Shaping a nanobody against a PTS sugar transporter subunit IIA

How does a nanobody cover a surface that is both greasy and polar? This site on PTS sugar transporter subunit IIA from Allobaculum mixes valine, methionine and proline with tyrosine, histidine and serine, so a binder must bury hydrocarbon without stranding hydrogen-bonding groups. All structures and outcomes here are computed predictions, and real binding may differ.

Target sequence: MKPNFKRKERRTPDRRLYAPVSGRTIPLNLVSDPVYAARMYGEGIALEPAEDLICAPSAGTLCLISSSCHAFGLETEAGEKVYVHVGFGTSELRGKGFEVLASEGSKVKCGQPILRLDRKFFEMRGTDLTTLMVIPASRIGDYKIMESDSAQAGKTPLMERKA

Starting nanobody: QVQLQESGGGVVGPGGSLRLACAFSGRTISLFIMAWFRQTPGEERDFVAAINGDGSRISYGDFVEGRFTITRDNAKNTVNLQMNFLKPEDTADYYCAAIPEVEPISDFKYWGQGTQVTVSS

Predicted complex (target, then binder):
Amino acid sequence: MKPNFKRKERRTPDRRLYAPVSGRTIPLNLVSDPVYAARMYGEGIALEPAEDLICAPSAGTLCLISSSCHAFGLETEAGEKVYVHVGFGTSELRGKGFEVLASEGSKVKCGQPILRLDRKFFEMRGTDLTTLMVIPASRIGDYKIMESDSAQAGKTPLMERKA
Amino acid sequence: QVQLQESGGGVVGPGGSLRLACAFSGRTISLFIMAWFRQTPGEERDFVAAINGDGSRISYGDFVEGRFTITRDNAKNTVNLQMNFLKPEDTADYYCAAIPEVEPISDFKYWGQGTQVTVSS
Repeated sequence: MKPNFKRKERRTPDRRLYAPVSGRTIPLNLVSDPVYAARMYGEGIALEPAEDLICAPSAGTLCLISSSCHAFGLETEAGEKVYVHVGFGTSELRGKGFEVLASEGSKVKCGQPILRLDRKFFEMRGTDLTTLMVIPASRIGDYKIMESDSAQAGKTPLMERKA
Repeated sequence: QVQLQESGGGVVGPGGSLRLACAFSGRTISLFIMAWFRQTPGEERDFVAAINGDGSRISYGDFVEGRFTITRDNAKNTVNLQMNFLKPEDTADYYCAAIPEVEPISDFKYWGQGTQVTVSS
């Protein structure tokens, strides 16, 4: 007989947040925007993108895609709201350079592509594509930060909520 | 719609003090990070200070060196910048700015029109 009902039991939700884009991490306090650097938007980490896909840092619900397509918000299965913001000054481009690959309100898997960057468009403009991942509800010390010289989108853990 | 209005600028001698105020309207101020920036002619805006919605996070630009204090009064919808021990180098237009705290997906920062601070030598 197959008591296969037991295999459907999942572990507790993964408490880690994974790289939203492949590239080198930048400590949040070193980004050029002083509001993010001062952790006014909570704890987080940034990355220099090496590839053109911006992905979900966790499984969850995609609760917001900005009207300018440069940022999105995700509610994780653990109930944390995480925001990914691509570049500086990119909201002023009114969606140019971005392709939206997922629908607001949908459930997404960790590593699922959400945005695609037209890197030639941004390179021609000299756009700073530094990508930020922040948790506004967090306080200093809530997360362990795991830096990497070569993070892989959806695979490299960058942040883990402490117990 | 969010609107910001600075006041309290003026002329003061070196070592003097000024208190800038920023009146916030249109939405609930406690939902915003409030900040001060300054700008001299021909230069980019410099970060002066920021304070988050409940006041638990405060940051200052390096040049402040403990001389300025940012505070907020959410009941009165105001943010203030107390500036002490002013130097000629502090002469600039000072701008209040607001950024939504819980939705950091907007690049839009709301700006006031600025208030002039002149420290005459």

Numbering is sequential along each chain rather than by an antibody scheme. Residues are the nanobody's unless marked as the target's, and each variant is built on and compared with the incumbent, the best design so far.

What do R57Q in CDR2 and P104T in CDR3 do together?

Prediction: The variant ranks worse. In the starting design, R57 hydrogen-bonds to the backbone of target M40 and S138, while P104 nestles among target Y36, Y41, Y83, V134 and P136. Polar threonine may suit that hydrophobic cluster less, but the variant cannot be placed reliably, and neither substitution is isolated.

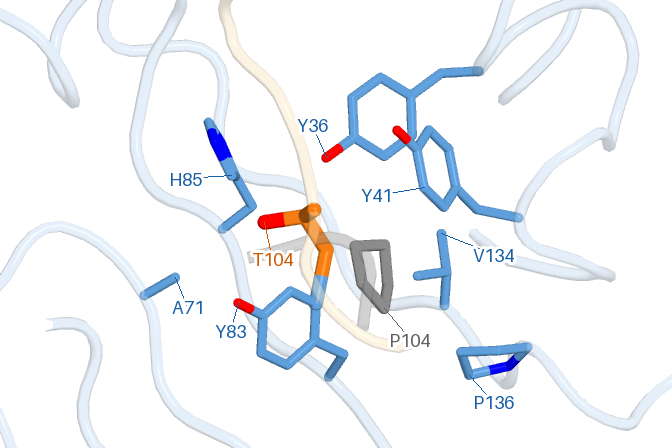
P104T beside target Y36, Y41 and Y83, with the old side chain gray, the new one orange and target residues blue. The close-ups each come from a single predicted structure, whose polar contacts are dashed; the text follows the consensus of the predictions, so the two can differ.

How does I99N in CDR3 fare?

Prediction: It ranks better and becomes the incumbent. Isoleucine lies against target V35, whereas asparagine hydrogen-bonds to target Y41, and F108 now covers the valine. That trade seems to outweigh the contacts lost by F37, R57 and P100.

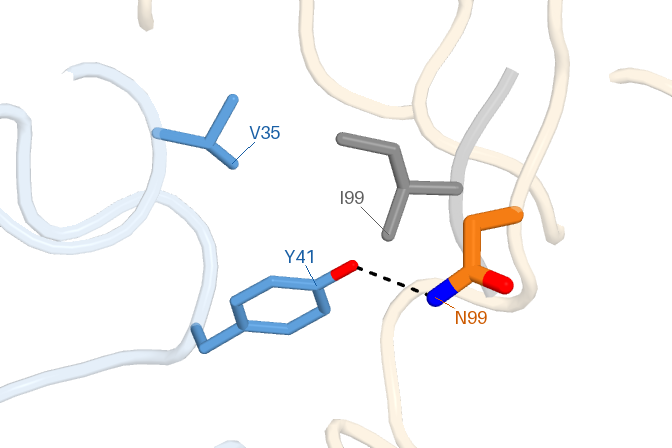
I99N with target V35 and Y41.

What follows from E103I in CDR3?

Prediction: It scores below the incumbent. Glutamate only grazes target Y83, and isoleucine only grazes target Y41. The cost may be indirect, since I105 loses contact with target H70 and A71 while gaining a backbone hydrogen bond to target Y41.

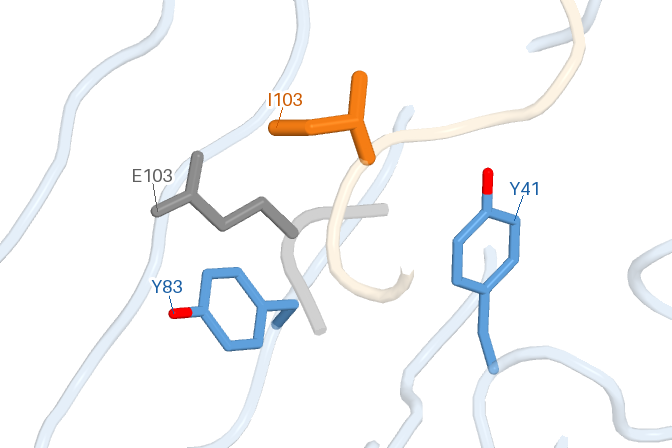
E103I with target Y41 and Y83.

What if I58S in CDR2 accompanies P104L in CDR3?

Prediction: The pair ranks far worse. Position 58 stays marginal, but leucine gives up proline's packing against target Y36, V134 and P136. The nanobody shifts, and although new hydrogen bonds form, N99 loses its bond to target Y41. Proline's compact, rigid ring probably fits the cluster better.

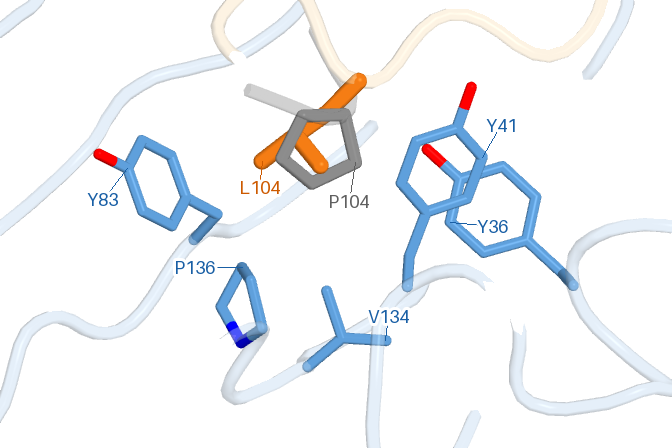
P104L among target Y36, Y41, Y83, V134 and P136.

How do I33W in CDR1, N52W and S59I in CDR2, and P104W in CDR3 combine?

Prediction: They are expected to impair binding severely. In the incumbent, I33 already rests against target V35, M40 and Y41, P104 is closely surrounded, and N52 and S59 skim target M40. Three tryptophans may overcrowd this face, though there is no dependable structure to check.

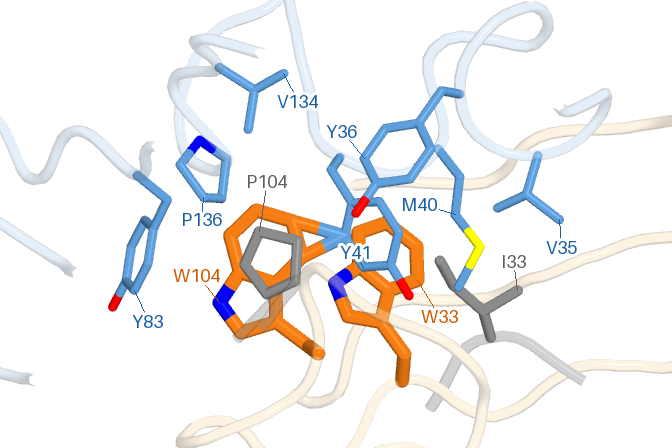
P104W and I33W with target V35, Y36, M40, Y41 and Y83.

What about I33Q in CDR1 with I105F in CDR3?

Prediction: This variant scores far below the incumbent, and its placement is uncertain. Glutamine brings a polar amide to the hydrophobic contacts of I33, while phenylalanine enlarges a side chain lying against target L64, S66, A71 and Y83. Either could be responsible.

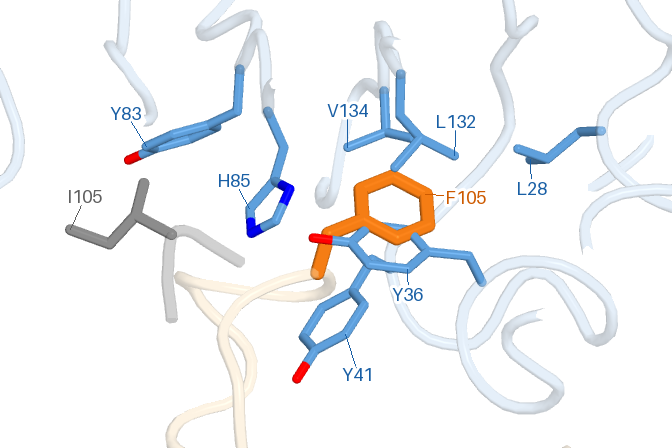
I105F, laid onto the earlier design's pose, near target Y36, Y41, Y83 and H85.

What happens with V102S and I105S, both in CDR3?

Prediction: The variant ranks far better and takes over as incumbent. Position 102 remains at the fringe, near target P136. S105 abandons isoleucine's packing, and its backbone hydrogen-bonds to target Y36 and Y41 instead of target H70. Meanwhile P104 loses its backbone bond to target Y36, and N52 settles against target M40. A small side chain may let the loop's backbone reach the tyrosines, though the substitutions are not tested separately.

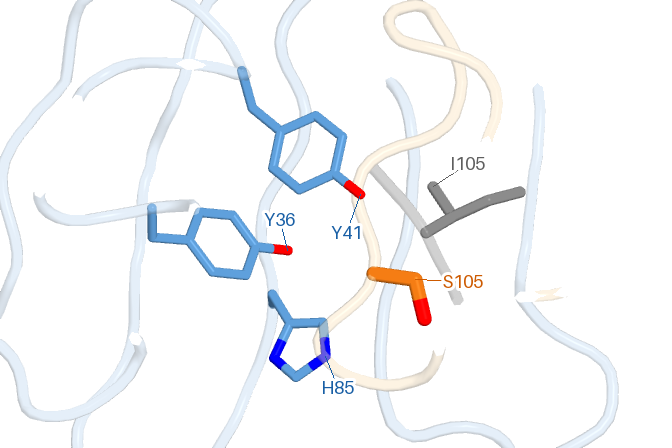
I105S with target Y36, Y41 and H85, the old binder laid onto the new pose.

Does E101T in CDR3 change anything?

Prediction: It is tolerated without gain, and the incumbent stays. Both side chains merely brush target M40, Y41 and P136, so the charge seems to matter little.

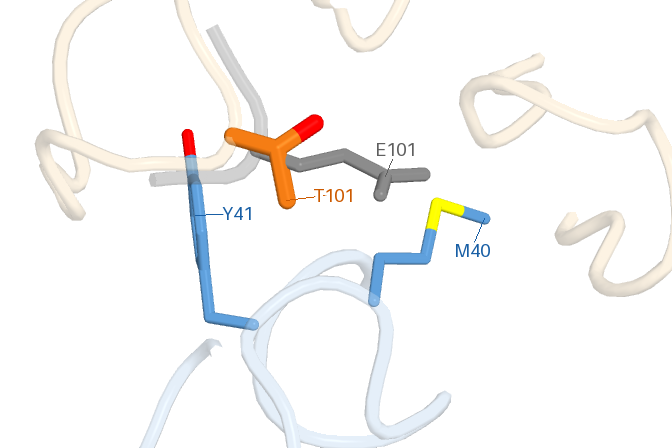
E101T near target M40 and Y41.

And K109R, further along CDR3?

Prediction: It ranks about the same and is not kept. The positive charge is preserved, and neither residue holds a lasting contact with the target.

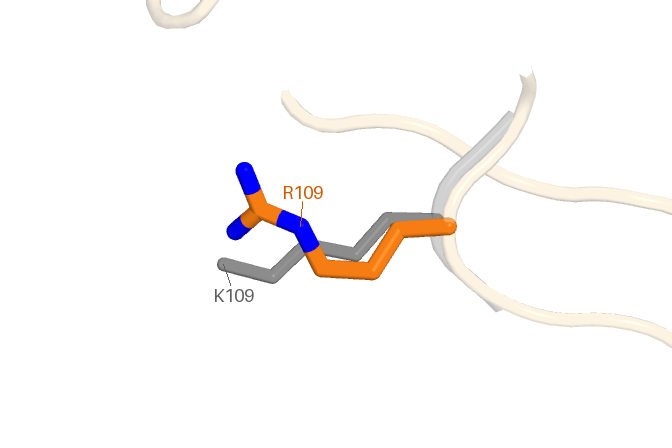
K109R, with no target residue close enough to draw.

What comes of N52S in CDR2 with E101T, E103I and S106T in CDR3?

Prediction: The set scores above the incumbent, and all four are carried forward. S52 keeps the contact with target M40, and positions 101 and 103 stay peripheral. Where S106 meets only target F88, threonine, with its extra methyl group, also reaches target Y36 and H85. That is a plausible but unproven source of the gain. E103I ranks worse alone in an earlier design, so its cost may be offset here or depend on context.

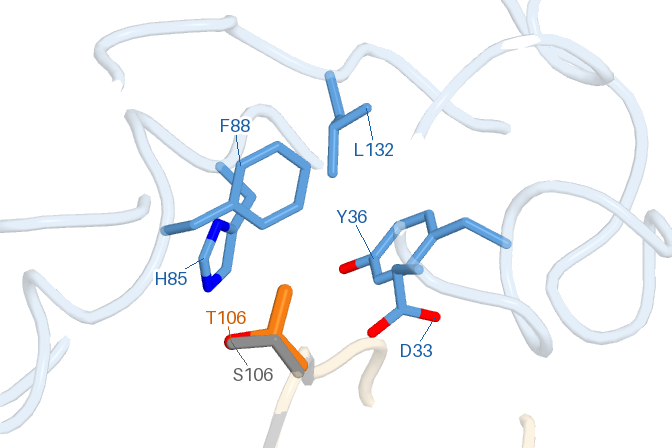
S106T with target Y36, H85 and F88.

Where do A50W and I58V in CDR2 rank?

Prediction: They fall far below the incumbent. A50 sits directly against target M40, which I58 hardly reaches. Tryptophan probably lacks room there, although no trustworthy complex emerges to show it.

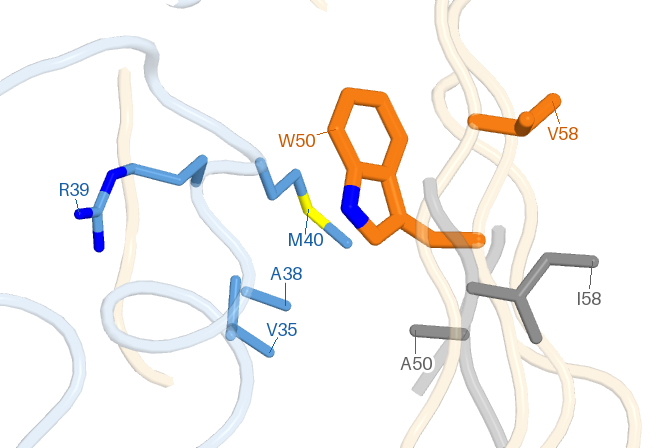
A50W and I58V near target V35, A38, R39 and M40.

What is the effect of R57A in CDR2?

Prediction: The ranking is essentially unchanged, and R57 stays. Alanine retains contact with target M40 but not target R39 or I140, and S102 loses a backbone hydrogen bond to target Y83. Arginine's length and charge appear dispensable.

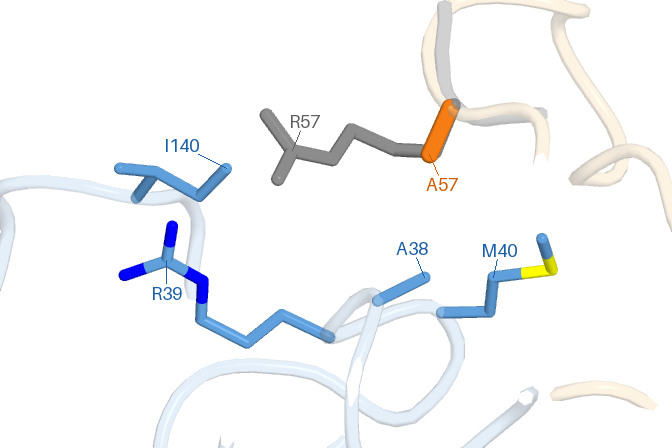
R57A with target R39, M40 and I140.

How does I33V in CDR1 fare alongside A50L, S52Y and R57N in CDR2?

Prediction: The combination is predicted to be highly damaging. All four original residues touch target M40, and leucine and tyrosine may overfill the space around it. Without a reliable pose, that remains an inference.

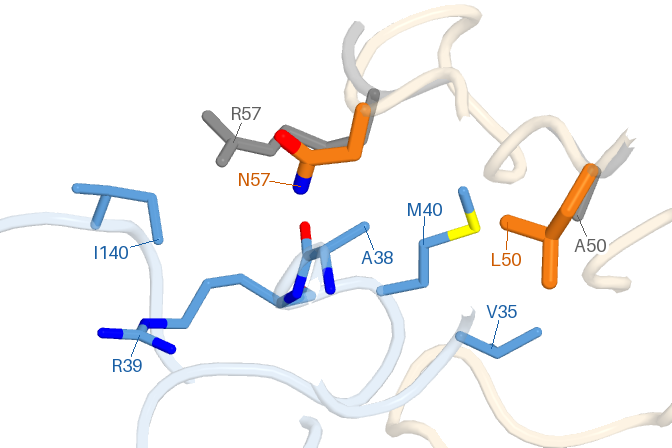
R57N and A50L, laid onto the earlier design's pose, near target R39, M40 and I140.

What do D54E and R57G in CDR2 do with P100M and S102T in CDR3?

Prediction: The variant ranks worse. Position 54 stays clear of the target, and position 100 still only skims target Y41. Glycine sheds arginine's packing, and T102 lacks the backbone bond to target Y83. Because R57A tolerates similar losses, extra flexibility from adding glycine and removing proline may be the better explanation.

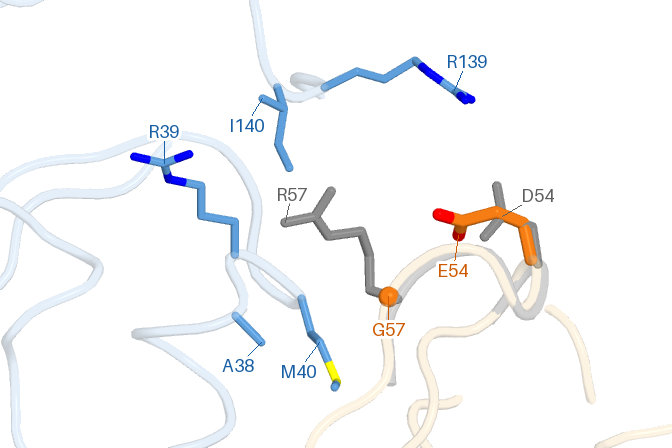
R57G and D54E with target R39, M40, R139 and I140.

What results from D54S in CDR2 plus S105M, T106D and D107N in CDR3?

Prediction: They are expected to impair binding. S54 makes no steady contact, and N107 preserves the hydrogen bond to target S91. D106 gains bonds to target G89, T90 and S91 but leaves target Y36, while the backbone bonds from position 105 to target Y41 and from S102 to target Y83 disappear. The new polar contacts apparently do not repay the losses at the tyrosines.

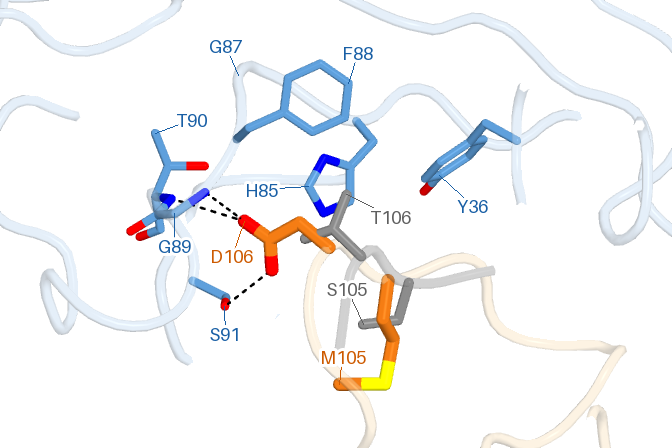
T106D and S105M with target Y36, H85, F88 and S91.

The best design overall carries N52S, I99N, E101T, V102S, E103I, I105S and S106T. It ranks far better than the start, and its interface is predicted with confidence.

Final nanobody: QVQLQESGGGVVGPGGSLRLACAFSGRTISLFIMAWFRQTPGEERDFVAAISGDGSRISYGDFVEGRFTITRDNAKNTVNLQMNFLKPEDTADYYCAANPTSIPSTDFKYWGQGTQVTVSS

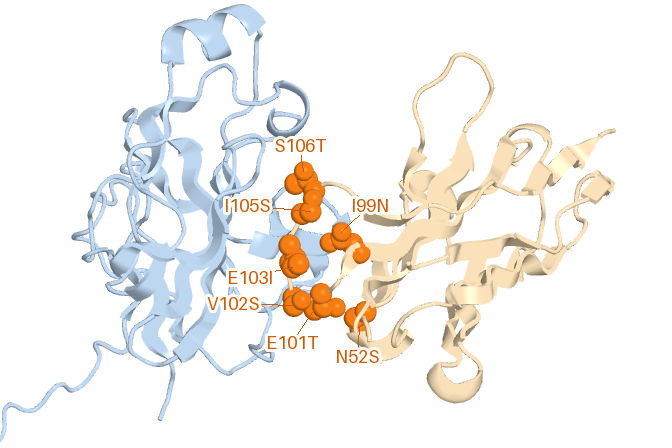
The whole final complex, with the target pale blue, the binder pale orange and side chains that differ from the start as orange spheres.

The predictions favor a CDR3 that meets the target's tyrosines with both packing and hydrogen bonds. That means proline at 104 in the hydrophobic cluster, asparagine at 99 bonding to target Y41, and small serines at 102 and 105, whose backbones reach target Y83, Y36 and Y41. Alongside them, T106 lies against target Y36, H85 and F88, D107 bonds to target S91, and F108 covers target V35.

Around target M40, they favor hydrophobic I33 and small residues at 50 and 52, with framework F47 against nearby target P34. Positions 57, 101 and 109 each tolerate the single substitution tried. They disfavor variants that replace P104 or add bulk at 33, 50, 52 or 105, though that evidence comes entirely from combined substitutions.